# Side-chain changes in a minibinder against a Chloroflexota DUF4062 protein

The starting design was a 65-residue minibinder that rested its first two helices against a DUF4062 domain-containing protein from Chloroflexota. All structures and binding outcomes here were computed by structure prediction, and none was measured.

Target sequence: MPPIRLYVSSSPELAPEREALGRAVASLPVSIGWEIHHTPAPGEPVGEVLPFVASCDLYVAILGADFAAPMGSEWQRAMEGERYVLAFYREGLHSPSAQWVLQQRQVEWEPFTSVGDLEGLLVRRLARVLLDRGERLGLHLEDVEGLLALLAEEGERPDEPDRRRGAGRSGVILGREGPAR

Starting design: QDFDFEAVIEYLHHQLKNPDLDEDELEWYYEMARELAEKNKGDPELEEAFREFEEEYREKMKKFQ

In silico complex, binder last:
Amino acid sequence: MPPIRLYVSSSPELAPEREALGRAVASLPVSIGWEIHHTPAPGEPVGEVLPFVASCDLYVAILGADFAAPMGSEWQRAMEGERYVLAFYREGLHSPSAQWVLQQRQVEWEPFTSVGDLEGLLVRRLARVLLDRGERLGLHLEDVEGLLALLAEEGERPDEPDRRRGAGRSGVILGREGPAR
Amino acid sequence: QDFDFEAVIEYLHHQLKNPDLDEDELEWYYEMARELAEKNKGDPELEEAFREFEEEYREKMKKFQ
Repeated sequence: MPPIRLYVSSSPELAPEREALGRAVASLPVSIGWEIHHTPAPGEPVGEVLPFVASCDLYVAILGADFAAPMGSEWQRAMEGERYVLAFYREGLHSPSAQWVLQQRQVEWEPFTSVGDLEGLLVRRLARVLLDRGERLGLHLEDVEGLLALLAEEGERPDEPDRRRGAGRSGVILGREGPAR
Repeated sequence: QDFDFEAVIEYLHHQLKNPDLDEDELEWYYEMARELAEKNKGDPELEEAFREFEEEYREKMKKFQ
């Protein structure tokens, strides 16, 4: 079974947040593997990761103070490829470029205040994405049981998949319904 | 173990309420419900829950027939 292909686009100063994403993924009780790539370190070329961005299963954007290079190239490639996006922003001061991208509302941006807050959000949102895309991702019954148990521990009810996002599959799932469900 | 099957069957029922399911998704949920029932064969509560799910599945499948 092919792995879930995840790209992580993040502001350079957000190493702890990238580490929290790694922990969140590792905590998910699924048998399916992951292939994860992320924004290159400052000074390293982005060109080698853009083909992965164009074809990933899931694009996670984590915005801190700035929407800095090369995030614009990553973002453009994900939008052009109509990738499924989970988008998070840290509350606080934002540069003009970060303010601009948040104000465009191309995707639904979810705020976070701390690394621990983000980690909890990521666990819940990744679990929900996997459950909502279970047929496409080829989840087994044991994966569904594990994800549901995880969400129950986090205090989310399995019979109401994210109604805050239920006006559509949120993010940039350009297709079927937009945010309508 | 009782928690596991109840949580899964509730999840499957809730997913069936989505009016935009395509035929492949609907079949996938049904096959998962069948697998759950087989894993817990002999449990009268699950067998009843599966029959209720199967009725709803058949009703939903009518729009693809």

On binder helix 1, V8 lay against target E145 and L148, while Y11 touched L131, V144 and L148 and hydrogen-bonded to the L131 backbone. On helix 2, W28 covered target G134, E135 and L139, and M32 met H140, L141 and V144. Binder E35 and L36 touched target L141, and K39 formed a salt bridge with E145. Below, positions up to 65 belong to the binder and higher numbers to the target.

Each mutant was built from and compared with the working design, the best so far.

## 1. Positions 25 and 36

The mutant with E to D at position 25 and L to A at position 36 showed reduced predicted binding. Where E25 had only grazed the target, D25 paired with R136 but lay near the like-charged E135, and the binder shifted. A36 still touched L141, though alanine offers less nonpolar surface. Either change could have been responsible.

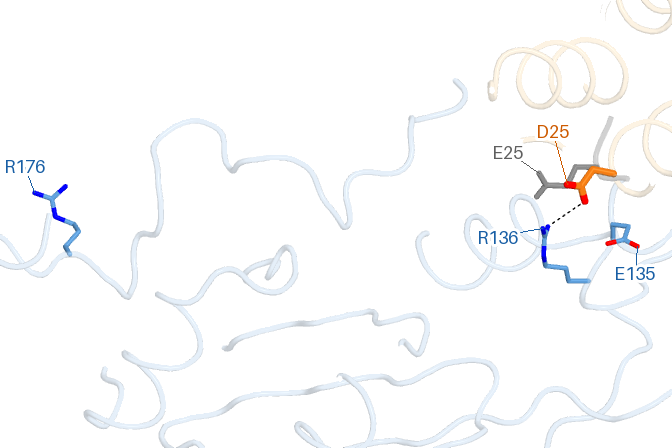
E to D at position 25 near target E135, R136 and R176, with the old side chain gray, the new one orange and target residues blue. Dashes in these pictures mark polar contacts in a single prediction; some don't hold up in repeat predictions, and the text doesn't count them.

## 2. Positions 18, 20 and 24

Changing N to Y at position 18, D to I at position 20 and D to K at position 24 sharply reduced predicted affinity. The binder could no longer be placed reliably. These residues, in the loop between the helices and early in helix 2, had made little or no target contact, so lost contacts did not explain the result.

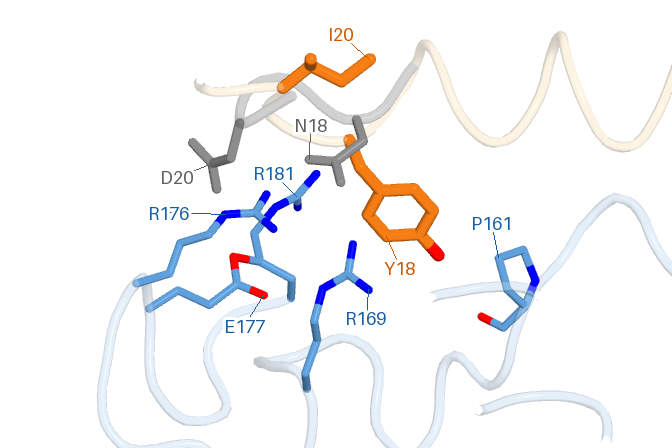
N to Y at position 18 and D to I at position 20, laid onto the earlier pose, with target P161, R169, R176, E177 and R181.

## 3. Positions 32 and 39

Within the binder, M to W at position 32 with K to S at position 39 greatly decreased predicted affinity and left the pose uncertain. A rigid indole may have fitted poorly where flexible methionine met target H140, L141 and V144. Serine also lacked the charge to pair with E145.

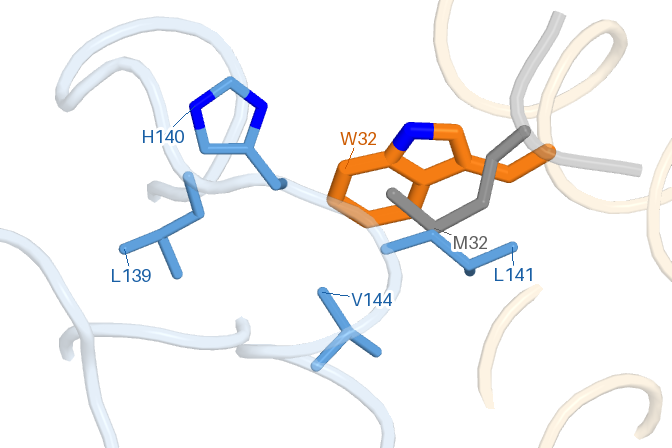
M to W at position 32, with target L139, H140, L141 and V144.

## 4. Positions 4 and 8

With D to Y at position 4 and V to Y at position 8, binding was expected to fall far below that of the working design. No dependable pose emerged. D4 had lacked a stable contact, whereas V8 lay against target E145 and L148, where a ring may have been too bulky.

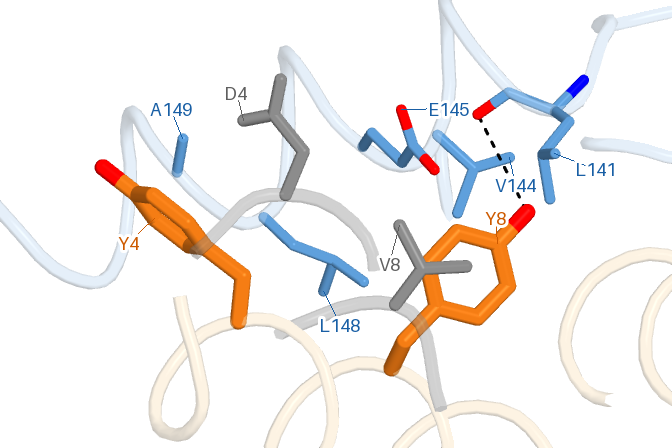
V to Y at position 8 and D to Y at position 4, with target L141, V144, E145, L148 and A149.

## 5. Positions 8, 20 and 28

With V to I at position 8, D to L at position 20 and W to Y at position 28, predicted binding roughly held. In a shifted pose, I8 kept the contacts of valine and reached target L141. Y28 covered the same residues as tryptophan and added hydrogen bonds to the G134 and L139 backbone, while position 20 stayed free. The extra contacts brought no clear gain, and the changes were not kept.

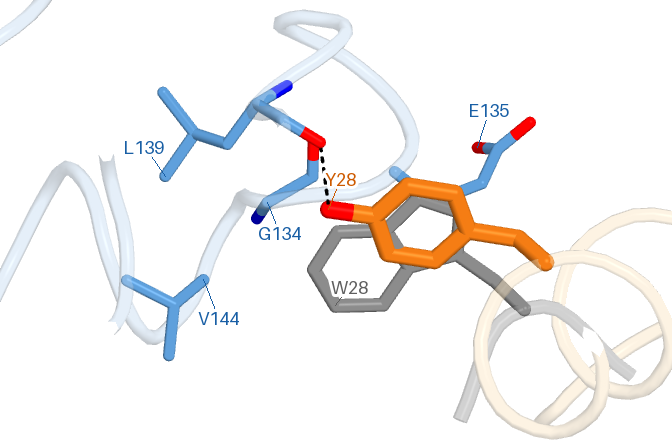
W to Y at position 28, with target G134, E135, L139 and V144.

## 6. Positions 14, 18 and 35

H to K at position 14, N to W at position 18 and E to H at position 35 weakened predicted binding. Previously unengaged, position 14 now paired with target D159, while W18 met P161, R163 and R169. H35 kept the L141 contact and shed a repulsion from E142. However, the binder moved, bringing K14 near target R157 and E10 near D159, and these like-charge pairs may have offset the gains.

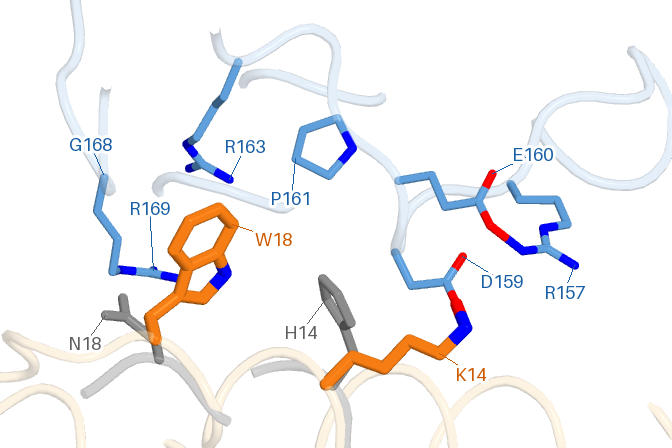
N to W at position 18 and H to K at position 14, with target R157, D159, P161, R163 and R169.

## 7. Positions 15 and 28

The mutant with Q to M at position 15 and W to D at position 28 showed greatly reduced predicted binding, without a reliable pose. Q15 had only brushed target D132. The likelier cause was aspartate, which replaced the ring covering G134, E135 and L139 with a negative charge beside an acidic residue.

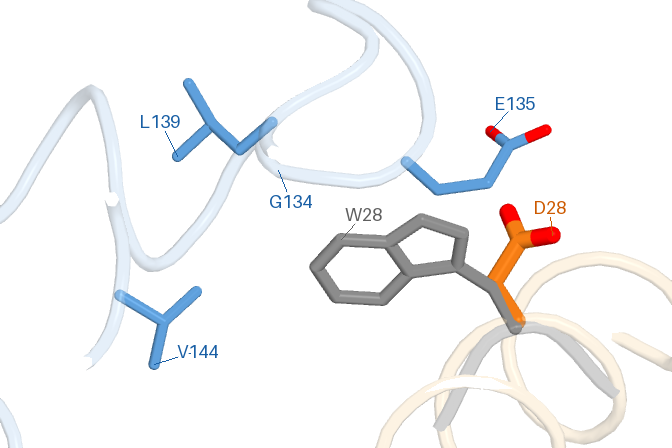
W to D at position 28, laid onto the earlier pose, with target G134, E135, L139 and V144.

## 8. Positions 8 and 20

Substituting V to H at position 8 and D to Q at position 20 steeply reduced predicted affinity and left the placement unresolved. Position 20 had tolerated leucine, which pointed toward position 8. The space beside target L148 appeared to accept branched aliphatic side chains more readily than rings.

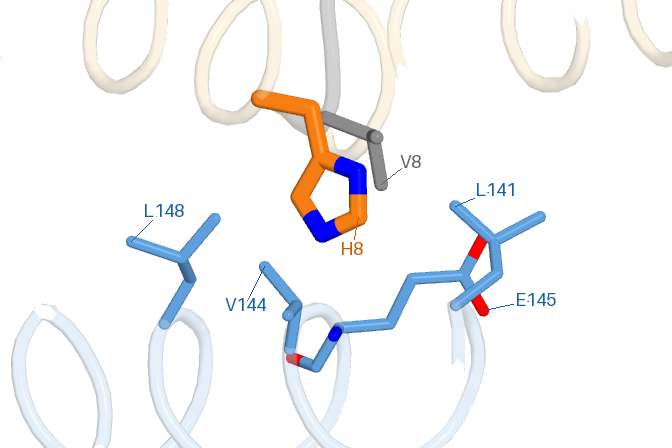
V to H at position 8, with target L141, V144, E145 and L148.

## 9. Positions 19, 35 and 39

P to D at position 19, E to V at position 35 and K to T at position 39 greatly decreased predicted affinity. No convincing complex was obtained. P19 had been unengaged, but threonine could not replace the salt bridge to target E145. Two β-branched residues may also have destabilized helix 2 beside L141.

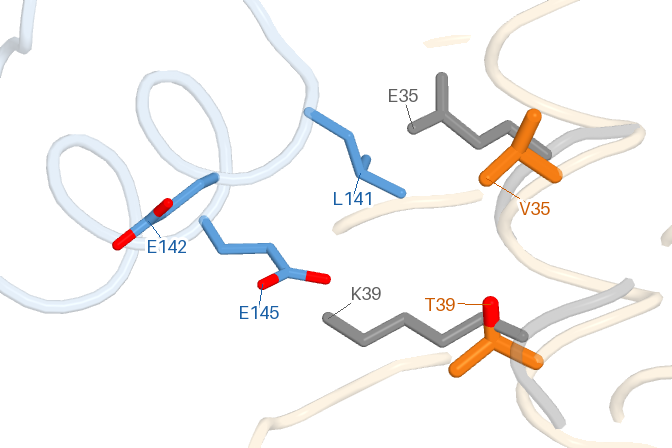
E to V at position 35 and K to T at position 39, with target L141, E142 and E145.

## 10. Positions 11 and 32

With Y to V at position 11 and M to V at position 32, binding was expected to drop far below that of the working design. The pose became uncertain. Both original residues had reached target V144, and the shorter valines probably left that nonpolar patch poorly covered. The hydrogen-bonding hydroxyl of Y11 was also gone.

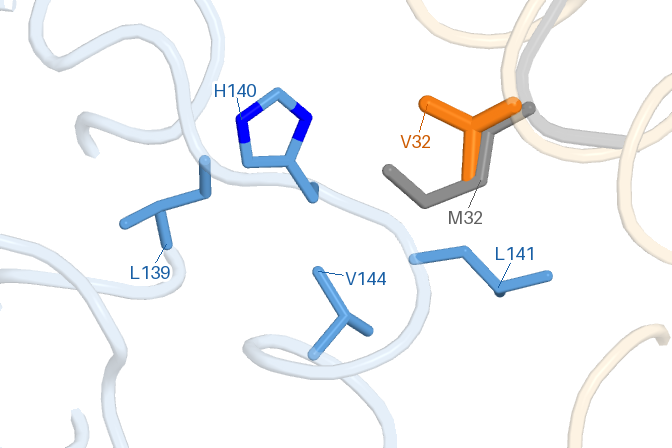
M to V at position 32, laid onto the earlier pose, with target L139, H140, L141 and V144.

## 11. Positions 11 and 18

With Y to V at position 11 and N to K at position 18, predicted binding worsened. V11 retained target L148 but lost L131 and V144, and in the shifted pose M32 also left V144. K18 merely grazed D132. New contacts from binder F3 to L148 and A149 apparently did not make up for the tyrosine.

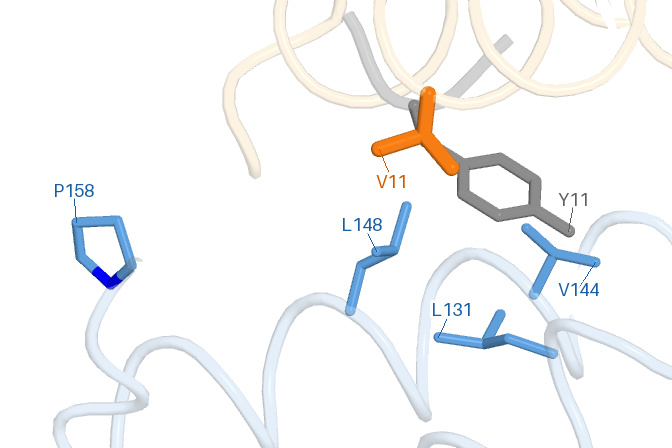
Y to V at position 11, with target L131, V144, L148 and P158.

## 12. Positions 25 and 40

E to R at position 25 with N to Y at position 40 strengthened predicted binding. The pose adjusted, and R25 formed a salt bridge with target E135, which glutamate had only skimmed, although it also approached the positive R136. Y40 hydrogen-bonded to E145, where asparagine had made no lasting contact. Both suited an acidic surface, but their contributions were not separated. This mutant became the working design.

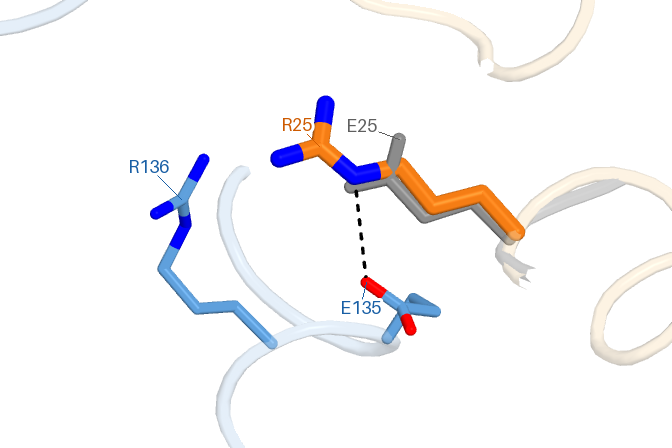
E to R at position 25, with the old binder laid onto the new pose, beside target E135 and R136.

## 13. Positions 4, 15 and 20

The mutant with D to E at position 4, Q to M at position 15 and D to Y at position 20 showed essentially unchanged predicted binding. M15 rested more fully on target D132 than glutamine had, but E4 approached the like-charged E145, and Y20 stayed unengaged. Small gains and losses may have cancelled, and the changes were not kept.

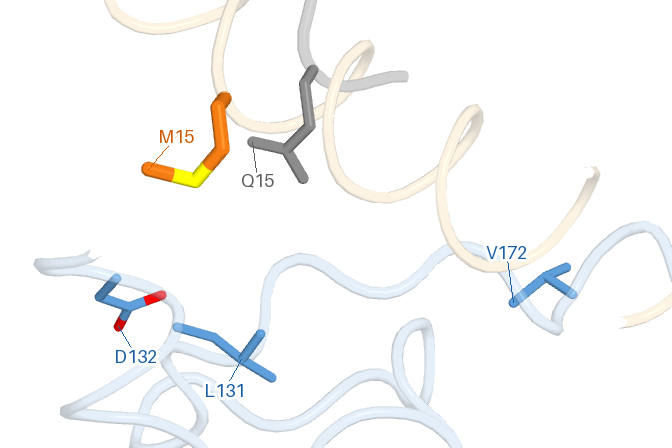
Q to M at position 15, with target L131, D132 and V172.

## 14. Positions 15 and 35

Changing Q to K at position 15 and E to W at position 35 severely reduced predicted affinity, leaving no trustworthy pose. Q15 had lightly touched target L131 and D132, while E35 had lain against L141. Tryptophan may have crowded that contact, although this pair alone could not assign the cause.

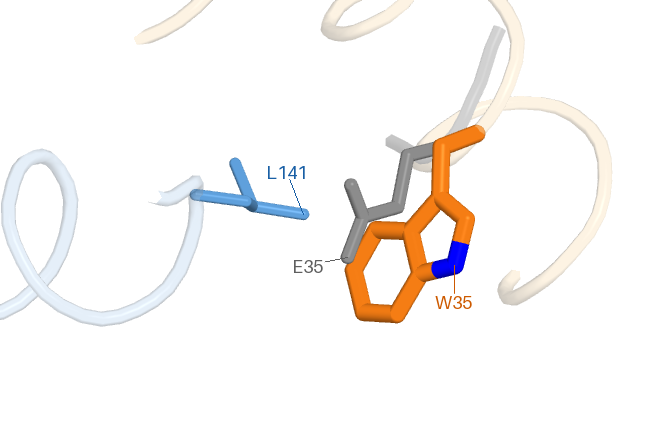
E to W at position 35, laid onto the earlier pose, with target L141.

## 15. Positions 1, 15 and 24

Within the binder, Q to S at position 1, Q to K at position 15 and D to K at position 24 increased predicted affinity. In an adjusted pose, K15 hydrogen-bonded to the backbone of target L131 and D132 and formed a salt bridge with E135. Binder Y29 also gained a hydrogen bond to E135. Positions 1 and 24 remained unengaged, so K15 was the likeliest contributor, and W35 the likelier fault in mutant 14. All three changes entered the working design.

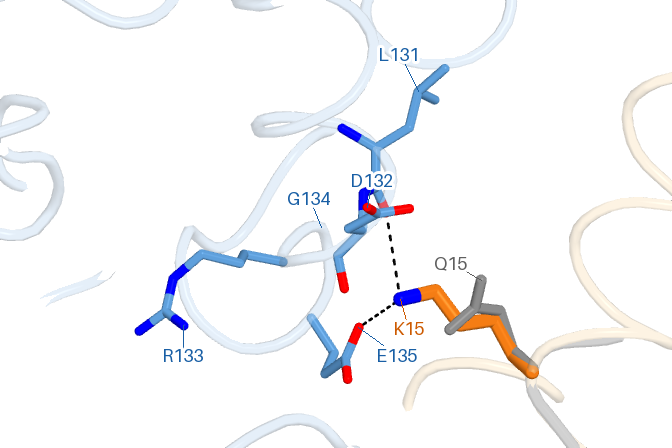
Q to K at position 15, with the old binder laid onto the new pose, beside target L131, D132, R133, G134 and E135.

## 16. Positions 4, 11 and 39

With D to N at position 4, Y to L at position 11 and K to R at position 39, binding was expected to fall far below that of the working design. L11 only skimmed target L131, V144 and L148 and lost the backbone hydrogen bond. N4 grazed E145, and R39 paired with both E142 and E145, but Y40 lost its bond to E145. As with valine, removing the tyrosine seemed the main cost.

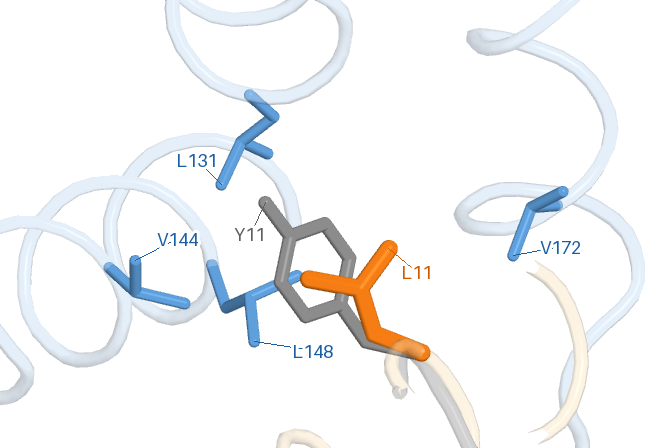
Y to L at position 11, with the old binder laid onto the new pose, beside target L131, V144, L148 and V172.

## 17. Positions 3, 25 and 28

With F to H at position 3, R to E at position 25 and W to Y at position 28, predicted binding stayed about level. Position 3 let go of target E145, and E25 faced E135 with a like charge. As the binder shifted, K15 lost its salt bridge, and Y29 and Y40 their hydrogen bonds. Y28 again bonded to the G134 and L139 backbone, and binder A7 reached L148, which may have compensated. The changes were not kept.

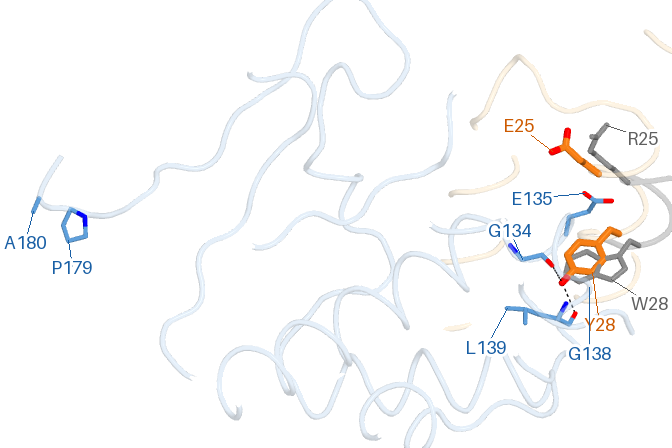
W to Y at position 28 and R to E at position 25, with target G134, E135, G138 and L139.

## The final design

Mutant 15 was best overall, with a confidently modelled interface and far better predicted binding than the start. It carried S1, K15, K24, R25 and Y40.

Final design: SDFDFEAVIEYLHHKLKNPDLDEKRLEWYYEMARELAEKYKGDPELEEAFREFEEEYREKMKKFQ

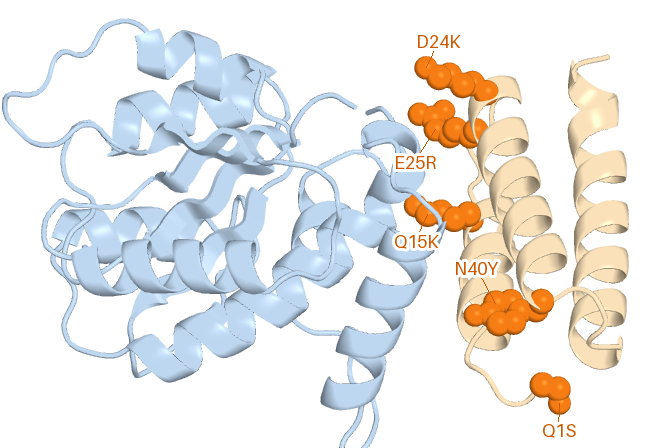
The final complex, with the target pale blue, the binder pale orange and side chains that differ from the start as orange spheres.

## What the target wanted

The predictions favored a nonpolar core over target L131, L139, L141, V144 and L148. In the binder, this meant valine or isoleucine at position 8, tyrosine at 11, tryptophan or tyrosine at 28, methionine at 32 and leucine at 36. Around that core, they favored positive charges and hydrogen-bond donors: K15, R25 and Y29 toward target E135, and K39 and Y40 toward E145. R25 appeared dispensable alongside other changes.

The predictions disfavored rings at position 8, aliphatic replacements for Y11, aspartate at 28, and the replacements tried at 18, 32, 35 and 39. Because every mutant combined changes, these preferences remained inferences, and added contacts alone did not ensure better predicted binding.